# Nanobody mutations at an MpsC domain interface

The target is the Na+-translocating membrane potential-generating system MpsC domain-containing protein from Bacillaceae.

Target sequence: MWEKQFESEKWIKQQIAQLYNRVNQEMYEVGVKTLKVELLQNKCIIFAEHKRVPALRALEQGNRALAEQVDAALVDEFKKRLHHLLVKELELPVRTVLKDFDPASGAASTVIYLNEKER

Starting nanobody, numbered sequentially: QVQLQESGGGLVQPGGSLRLSCAASGFTFSFIAMYWVRQAPEKGLEWVSTITAKGSSTYYKDSVKGRFTVSRDNAKNTLYLQMNSLKPEDAAQYYCARVRFPPRSFRPELYRGQGTQVTVSS

Computed backbone of the complex, before any changes:
């Protein structure tokens, strides 16, 4: 019988944070400066402050337009990897992962939406 | 019919070790992440450890990290928890479990076995 009483939100936040950090380490080989996971009913919001990889900073200084394209592509890949891990490892019913990143400040935000129906 | 059967509990002295097993049947074990949870008297269910379906990643509650090791043998449909350096606060009924997340919820639902008792004598 499936039980609805389970430990607090603390452990699911920890798991999501760990998966986020793992994707970041795999793609950029650096950690994040700060990371905060908040659950808002059927959404999860992740606030992050990222370290800038030196190669990407150098590209930004020499060719800003290309750096912006690279950052956008990396954000897209990050969303795909995080979505996959959330589903595969936590079996969360993820509908979509939204993400944006501001290289100038290093700030990023991520929103995880859950499915309306079990799929 | 899904079944989870825990075994391997018992009485141990502080600092001792136990290895728990969980036999699974009625589902494709290798497709499902598995969990260890525990319940002490007058407390709610507490998460202890998680292992991914293929065993590639493991996760632990902070208070047991370094002392407990979760593993699985997908050929035998068996989940394990090696518990070393046991402390009185580890005494509890231990359960292996599956979890699921209902739509629109980060609050999981849990399916567990009958459990196995771990008692630490002090």
């Amino acid at each position: 019988m499936w039980e609805k009483q389970f430990e607090s939100e603390k452990w699911i936040k920890q798991q999501i944070a760990q998966l986020y950090n793992r994707v970041n380490q795999e793609m950029y080989e650096v950690g994040v400066k700060t990371l905060k996971v908040e659950l808002l009913q059927n959404k999860c919001i992740i606030f992050a402050e990222h370290k800038r990889v030196p190669a990407l900073r150098a590209l930004e200084q020499g060719n800003r337009a290309l750096a912006e394209q690279v950052d956008a592509a990396l954000v897209d890949e990050f969303k795909k990897r995080l979505h996959h891990l959330l589903v595969k490892e936590l079996e969360l019913p993820v509908r979509t992962v939204l993400k944006d990143f501001d290289p100038a400040s290093g700030a990023a935000s991520t929103v995880i939406y859950l499915n309306e129906k079990e799929r | 019919q899904v079944q989870l059967q825990e075994s391997g509990g018992g009485l141990v002295q502080p600092g001792g070790s136990l290895r728990l097993s969980c036999a699974a049947s009625g589902f494709t074990f290798s497709f499902i992440a598995m969990y260890w949870v525990r319940q002490a008297p007058e407390k709610g269910l507490e998460w202890v450890s998680t292992i991914t379906a293929k065993g590639s990643s493991t996760y632990y509650k902070d208070s047991v990290k370094g002392r407990f090791t979760v593993s699985r043998d997908n050929a035998k449909n068996t989940l394990y928890l090696q518990m070393n350096s046991l402390k009185p606060e580890d005494a509890a009924q231990y359960y292996c479990a599956r979890v699921r997340f209902p739509p629109r919820s980060f609050r999981p639902e849990l399916y567990r076995g009958q459990g196995t008792q771990v008692t630490v004598s002090s």

All structures and outcomes here are computed predictions, not measurements, and real binding may differ.

## Variant 1: F101→Y

Is F101→Y a favourable mutation for predicted binding?

Result: No, unfavourable. In the binder's CDR3, F101 rests against target I12, L92 and P93. The tyrosine variant cannot be placed reliably, perhaps because its added hydroxyl suits this nonpolar patch poorly.

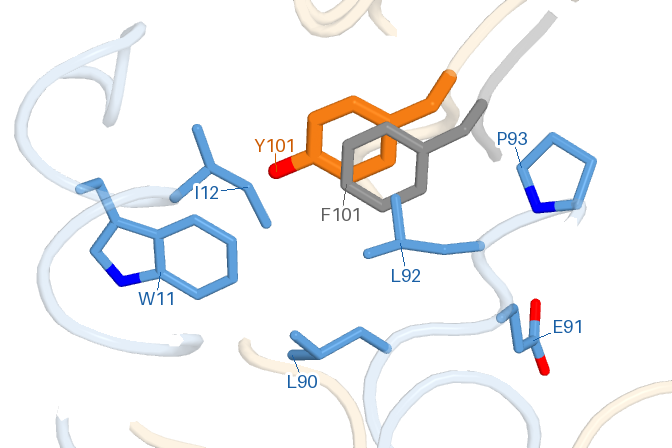
F101→Y, with the old side chain gray, the new one orange, and target residues including I12, L92 and P93 blue. Dashes in these pictures mark polar contacts in a single prediction; the text goes by what most predictions agree on, which may be fewer bonds.

## Variant 2: F101→M and R104→T

Do F101→M and R104→T make the binder less effective in the model?

Result: Yes, less effective. Methionine replaces the ring lying against target I12, L92 and P93, while threonine cannot keep CDR3 R104's salt bridge to target E116. The new contacts are uncertain, and either loss could matter.

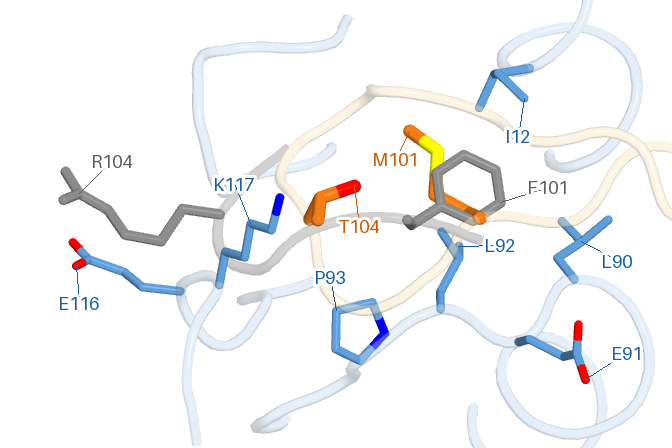
F101→M and R104→T, with target I12, L92, P93 and E116.

## Variant 3: S57→R and R100→M

Is the variant with S57→R and R100→M expected to bind worse than the best design so far?

Result: Yes, worse. Beforehand, S57 in CDR2 hydrogen-bonds to target R22, and R100 in CDR3 lies against target W2. No dependable complex emerges afterwards. An arginine near R22 might be repelled, but the mutations' effects cannot be separated.

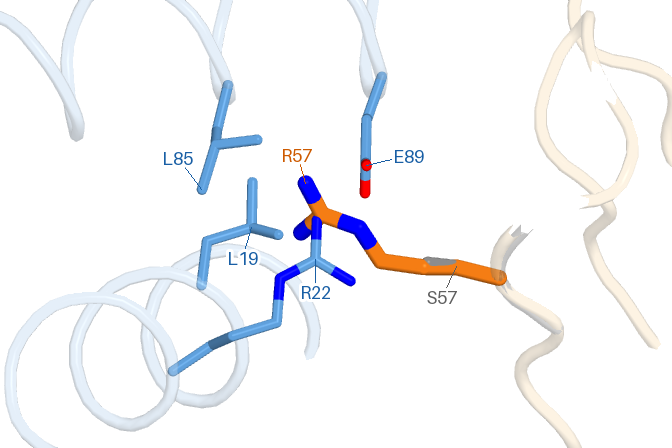
S57→R overlaid on the earlier pose, with target L19, R22 and E89.

## Variant 4: I32→H and F106→L

Would you class I32→H with F106→L as enhancing, reducing or neutral for predicted affinity?

Result: Affinity-reducing. I32 in CDR1 only grazes target E91, whereas F106 in CDR3 nestles among target residues including I16, L39, L92 and L114. Leucine may underfill that pocket, although the variant's placement is unclear and the histidine could also contribute.

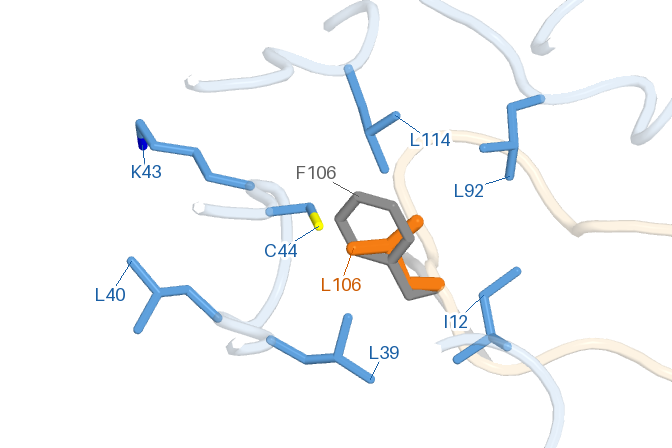
F106→L, with target L39, C44, L92 and L114.

## Variant 5: S105→M

Does S105→M make a better or a worse predicted binder?

Result: A worse one. S105 in CDR3 has only marginal contact with target L114, and the variant has no trustworthy docking, so the contacts do not explain the decline.

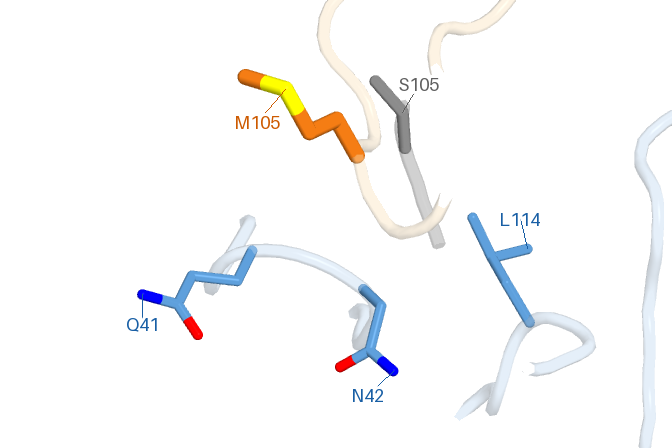
S105→M, with target Q41, N42 and L114.

## Variant 6: A33→N

Could you say whether A33→N favours modelled binding?

Result: Yes, it does. A33 in CDR1 scarcely reaches target E89 and E91. Asparagine hydrogen-bonds to the backbone of E89 and rests against E91, so its longer, polar side chain seems to suit this helix end. A33→N is carried forward.

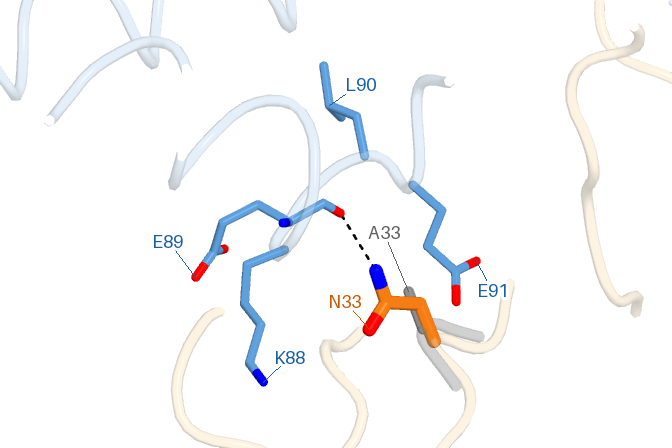
A33→N, with target K88, E89, L90 and E91.

## Variant 7: S105→R

Does S105→R render predicted binding less effective?

Result: Yes, far less effective. The binder's serine merely brushes target L114, and the arginine variant's position is unresolved. Since methionine also fares worse, this part of CDR3 may need a small side chain.

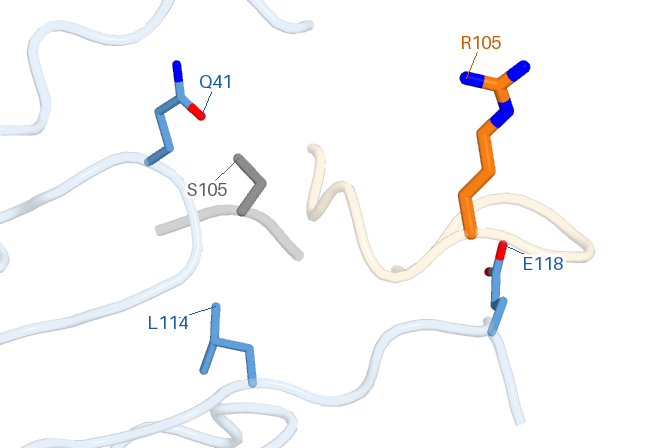
S105→R overlaid on the earlier pose, with target Q41, L114 and E118.

## Variant 8: T50→L and R100→M

With T50→L and R100→M, is computed binding worse than in the best design so far?

Result: Yes, much worse. T50 in CDR2 lightly touches target W11, and binder R100 leans on target W2. Leucine might crowd W11, or methionine might suit W2 poorly, but no reliable structure distinguishes these possibilities.

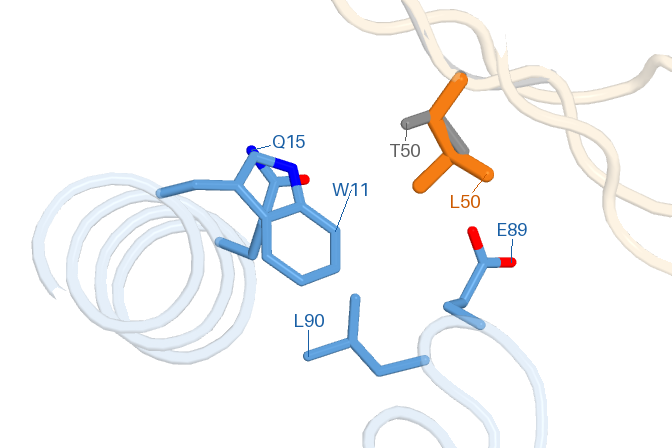
T50→L overlaid on the earlier pose, with target W11, Q15 and E89.

## Variant 9: R100→V

How would you classify the predicted effect of R100→V on affinity?

Result: Strongly affinity-reducing. Arginine can lay its long chain and flat, charged tip against the ring of target W2. Short, branched valine probably cannot substitute, though its own contacts remain uncertain.

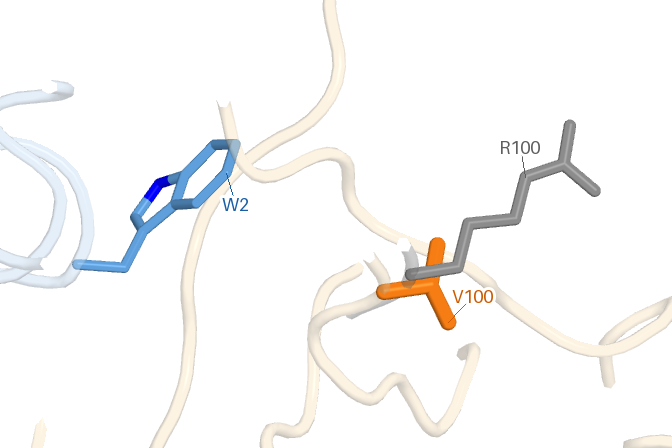
R100→V, with target W2.

## Variant 10: Y59→R

Should we expect a better or a worse binder from Y59→R?

Result: A far worse one, as modelled. Y59 in CDR2 hydrogen-bonds to target E89. Arginine could in principle pair with that glutamate, yet no convincing complex is found. Tyrosine's shape may matter more than an opposite charge.

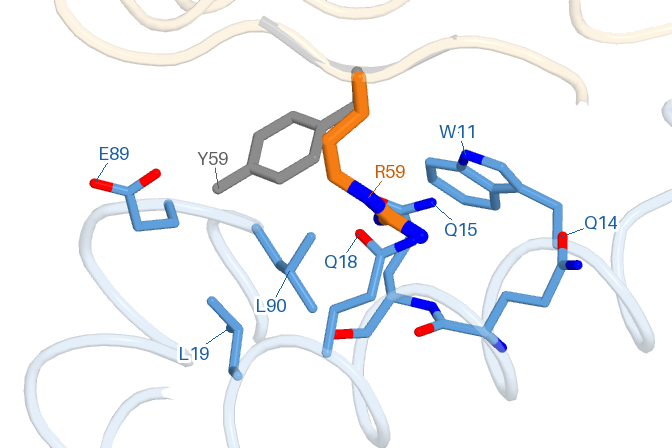
Y59→R overlaid on the earlier pose, with target Q15, Q18 and E89.

## Variant 11: F106→N and P108→Y

Are F106→N and P108→Y together favourable for predicted binding?

Result: No, highly unfavourable. In CDR3, F106 fills the largely hydrophobic target pocket, and P108 sits against target F6, S8 and W11. The variant cannot be confidently positioned. A polar amide in the pocket and the loss of proline's rigidity are both plausible causes.

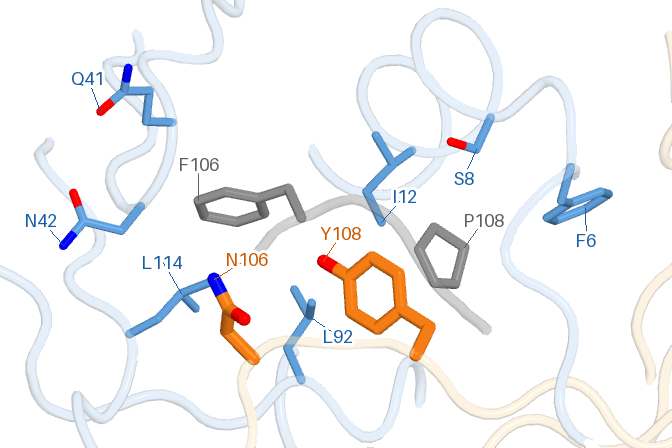
F106→N and P108→Y overlaid on the earlier pose, with target F6, S8, L92 and L114.

## Variant 12: K54→D and R104→Q

Do K54→D and R104→Q leave the modelled binder less effective?

Result: No, more effective. K54 in CDR2 has no stable partner, whereas aspartate forms a salt bridge with target K88. Binder Q104 keeps arginine's backbone hydrogen bond to target N115 and its contact with E116, and adds packing against N42. Either mutation may supply the gain, and both are carried forward.

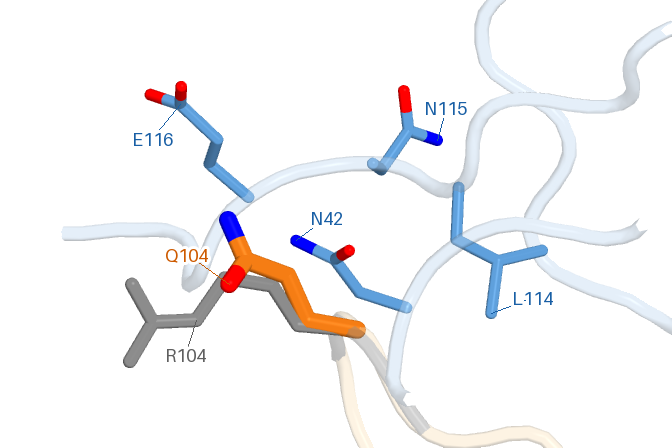
R104→Q, with target N42, N115 and E116.

## Variant 13: F31→S

Is the F31→S variant predicted to bind worse than the best design so far?

Result: No, better. Both side chains at this CDR1 position only skim target E91. Elsewhere, binder P108 regains contact with target S8, while binder V37 and V99 lose target F6 and binder W47 loses a hydrogen bond to target E7. These shifts do not readily explain the gain. F31→S is kept.

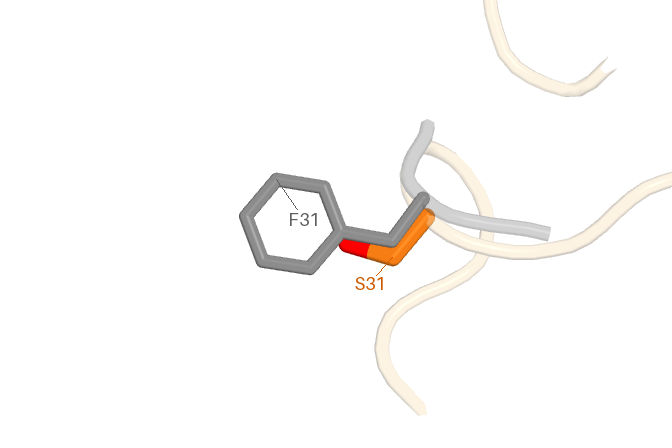
F31→S, with no target residue close enough to draw.

## Variant 14: S56→D and E109→F

Does combining S56→D and E109→F enhance, reduce or preserve computed affinity?

Result: It greatly reduces it. In CDR2, aspartate loses serine's hydrogen bond to target K88, despite its complementary charge. In CDR3, phenylalanine gives up glutamate's contacts with target W2 and K4. A new salt bridge from binder R100 to target E118 apparently cannot compensate, and neither mutation can be blamed alone.

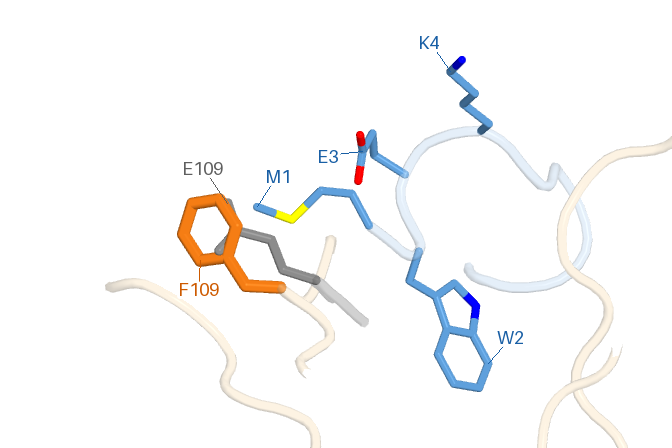
E109→F, with target W2, E3 and K4.

## Variant 15: R100→D

Does R100→D turn this into a better or a worse binder in the prediction?

Result: A much worse binder. Aspartate hardly reaches target W2, where arginine packed. Binder F101 and E109 also lose target W11 and K4 respectively, although binder L45 gains target E3. As with valine, a short side chain without positive charge seems a poor partner for the tryptophan.

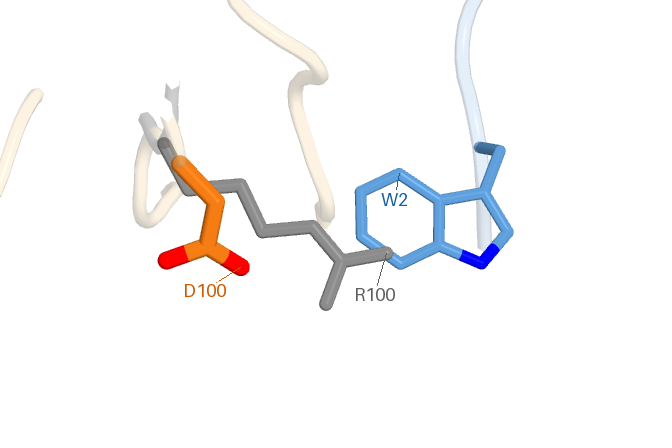
R100→D, with target W2.

## Variant 16: P108→M

Would you call P108→M favourable for modelled binding?

Result: No, very unfavourable. Methionine keeps proline's contacts with target F6 and W11, loses S8 and adds a backbone hydrogen bond to Q5. Binder V37 regains target F6, while binder F101 loses target W11. Proline may shape CDR3 in a way that new contacts cannot replace.

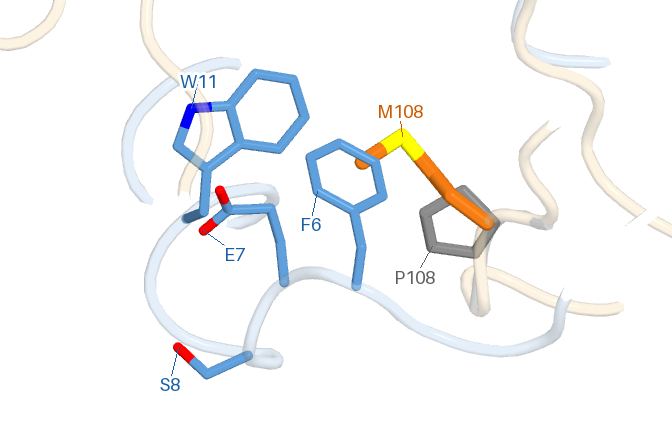
P108→M, with target F6, S8 and W11.

## Variant 17: R98→S

Is R98→S expected to leave binding worse than in the best design so far?

Result: Yes, far worse. Both residues at this CDR3 position make only glancing contact with target W2, so the interface offers no explanation. Arginine might instead support the loop's conformation.

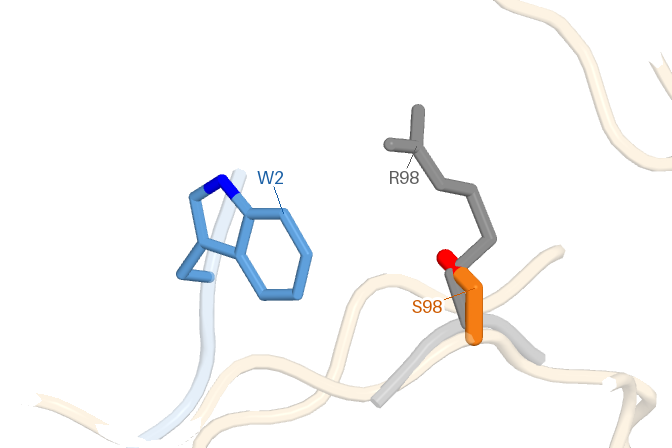
R98→S, with target W2.

## Variant 18: S31→G and R100→M

How would you classify S31→G with R100→M for predicted affinity?

Result: Strongly affinity-reducing. Binder S31 hardly meets target E91, while binder R100 packs against target W2. The variant's arrangement is uncertain. Losing arginine fits the other declines at position 100, but methionine is never tested alone, and glycine could loosen CDR1.

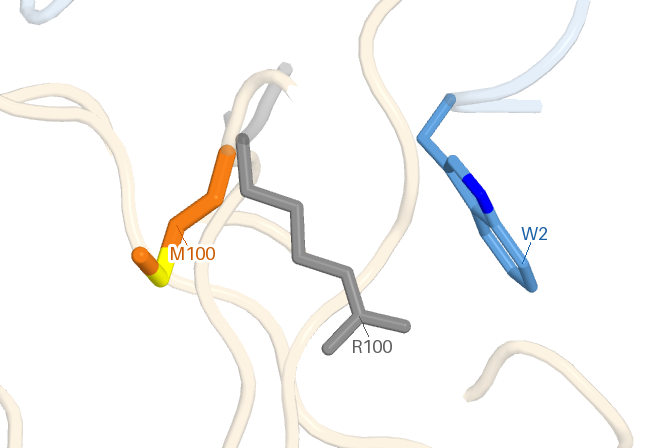
R100→M, with target W2.

## The final design

Variant 13 is the overall best, carrying F31→S, A33→N, K54→D and R104→Q. It is predicted to bind far better than the start, with moderate confidence in its modelled interface.

Final sequence: QVQLQESGGGLVQPGGSLRLSCAASGFTFSSINMYWVRQAPEKGLEWVSTITADGSSTYYKDSVKGRFTVSRDNAKNTLYLQMNSLKPEDAAQYYCARVRFPPQSFRPELYRGQGTQVTVSS

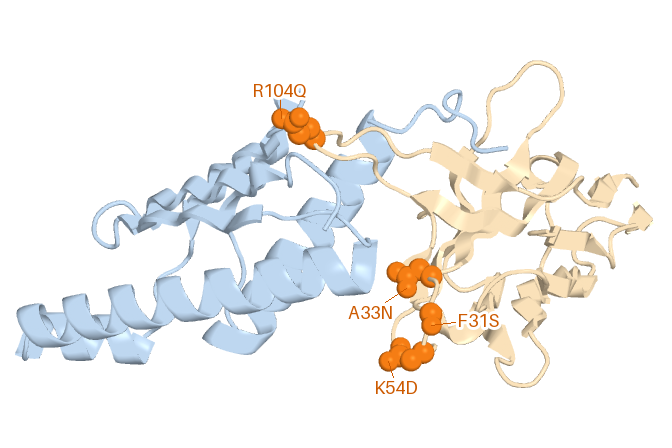
The final complex, with the target pale blue, the binder pale orange and side chains that differ from the start as orange spheres.

## What this target wants

The predictions favour a CDR3 that covers the target's nonpolar surfaces: F101 against target W11, I12, L92 and P93, and F106 in the pocket around target I16, L39 and L114. They also favour rigid P108 against target F6 and W11, and long, positive R100 against target W2. Binder Q104 and L110 add backbone hydrogen bonds to target N115 and E3, while binder E109 meets target W2 and K4.

Around target K88 and E89, the preference is for polar partners: binder N33 for the backbone, acidic D54 for the lysine, and hydroxyl-bearing S56, S57 and Y59 for hydrogen bonds. Serine is preferred to phenylalanine at binder position 31.

The predictions argue against long side chains at binder position 105 and against replacing Y59, R98, R100, F101 or P108. The case for keeping S56, S57, F106 and E109 is less direct, since each changes only alongside another mutation.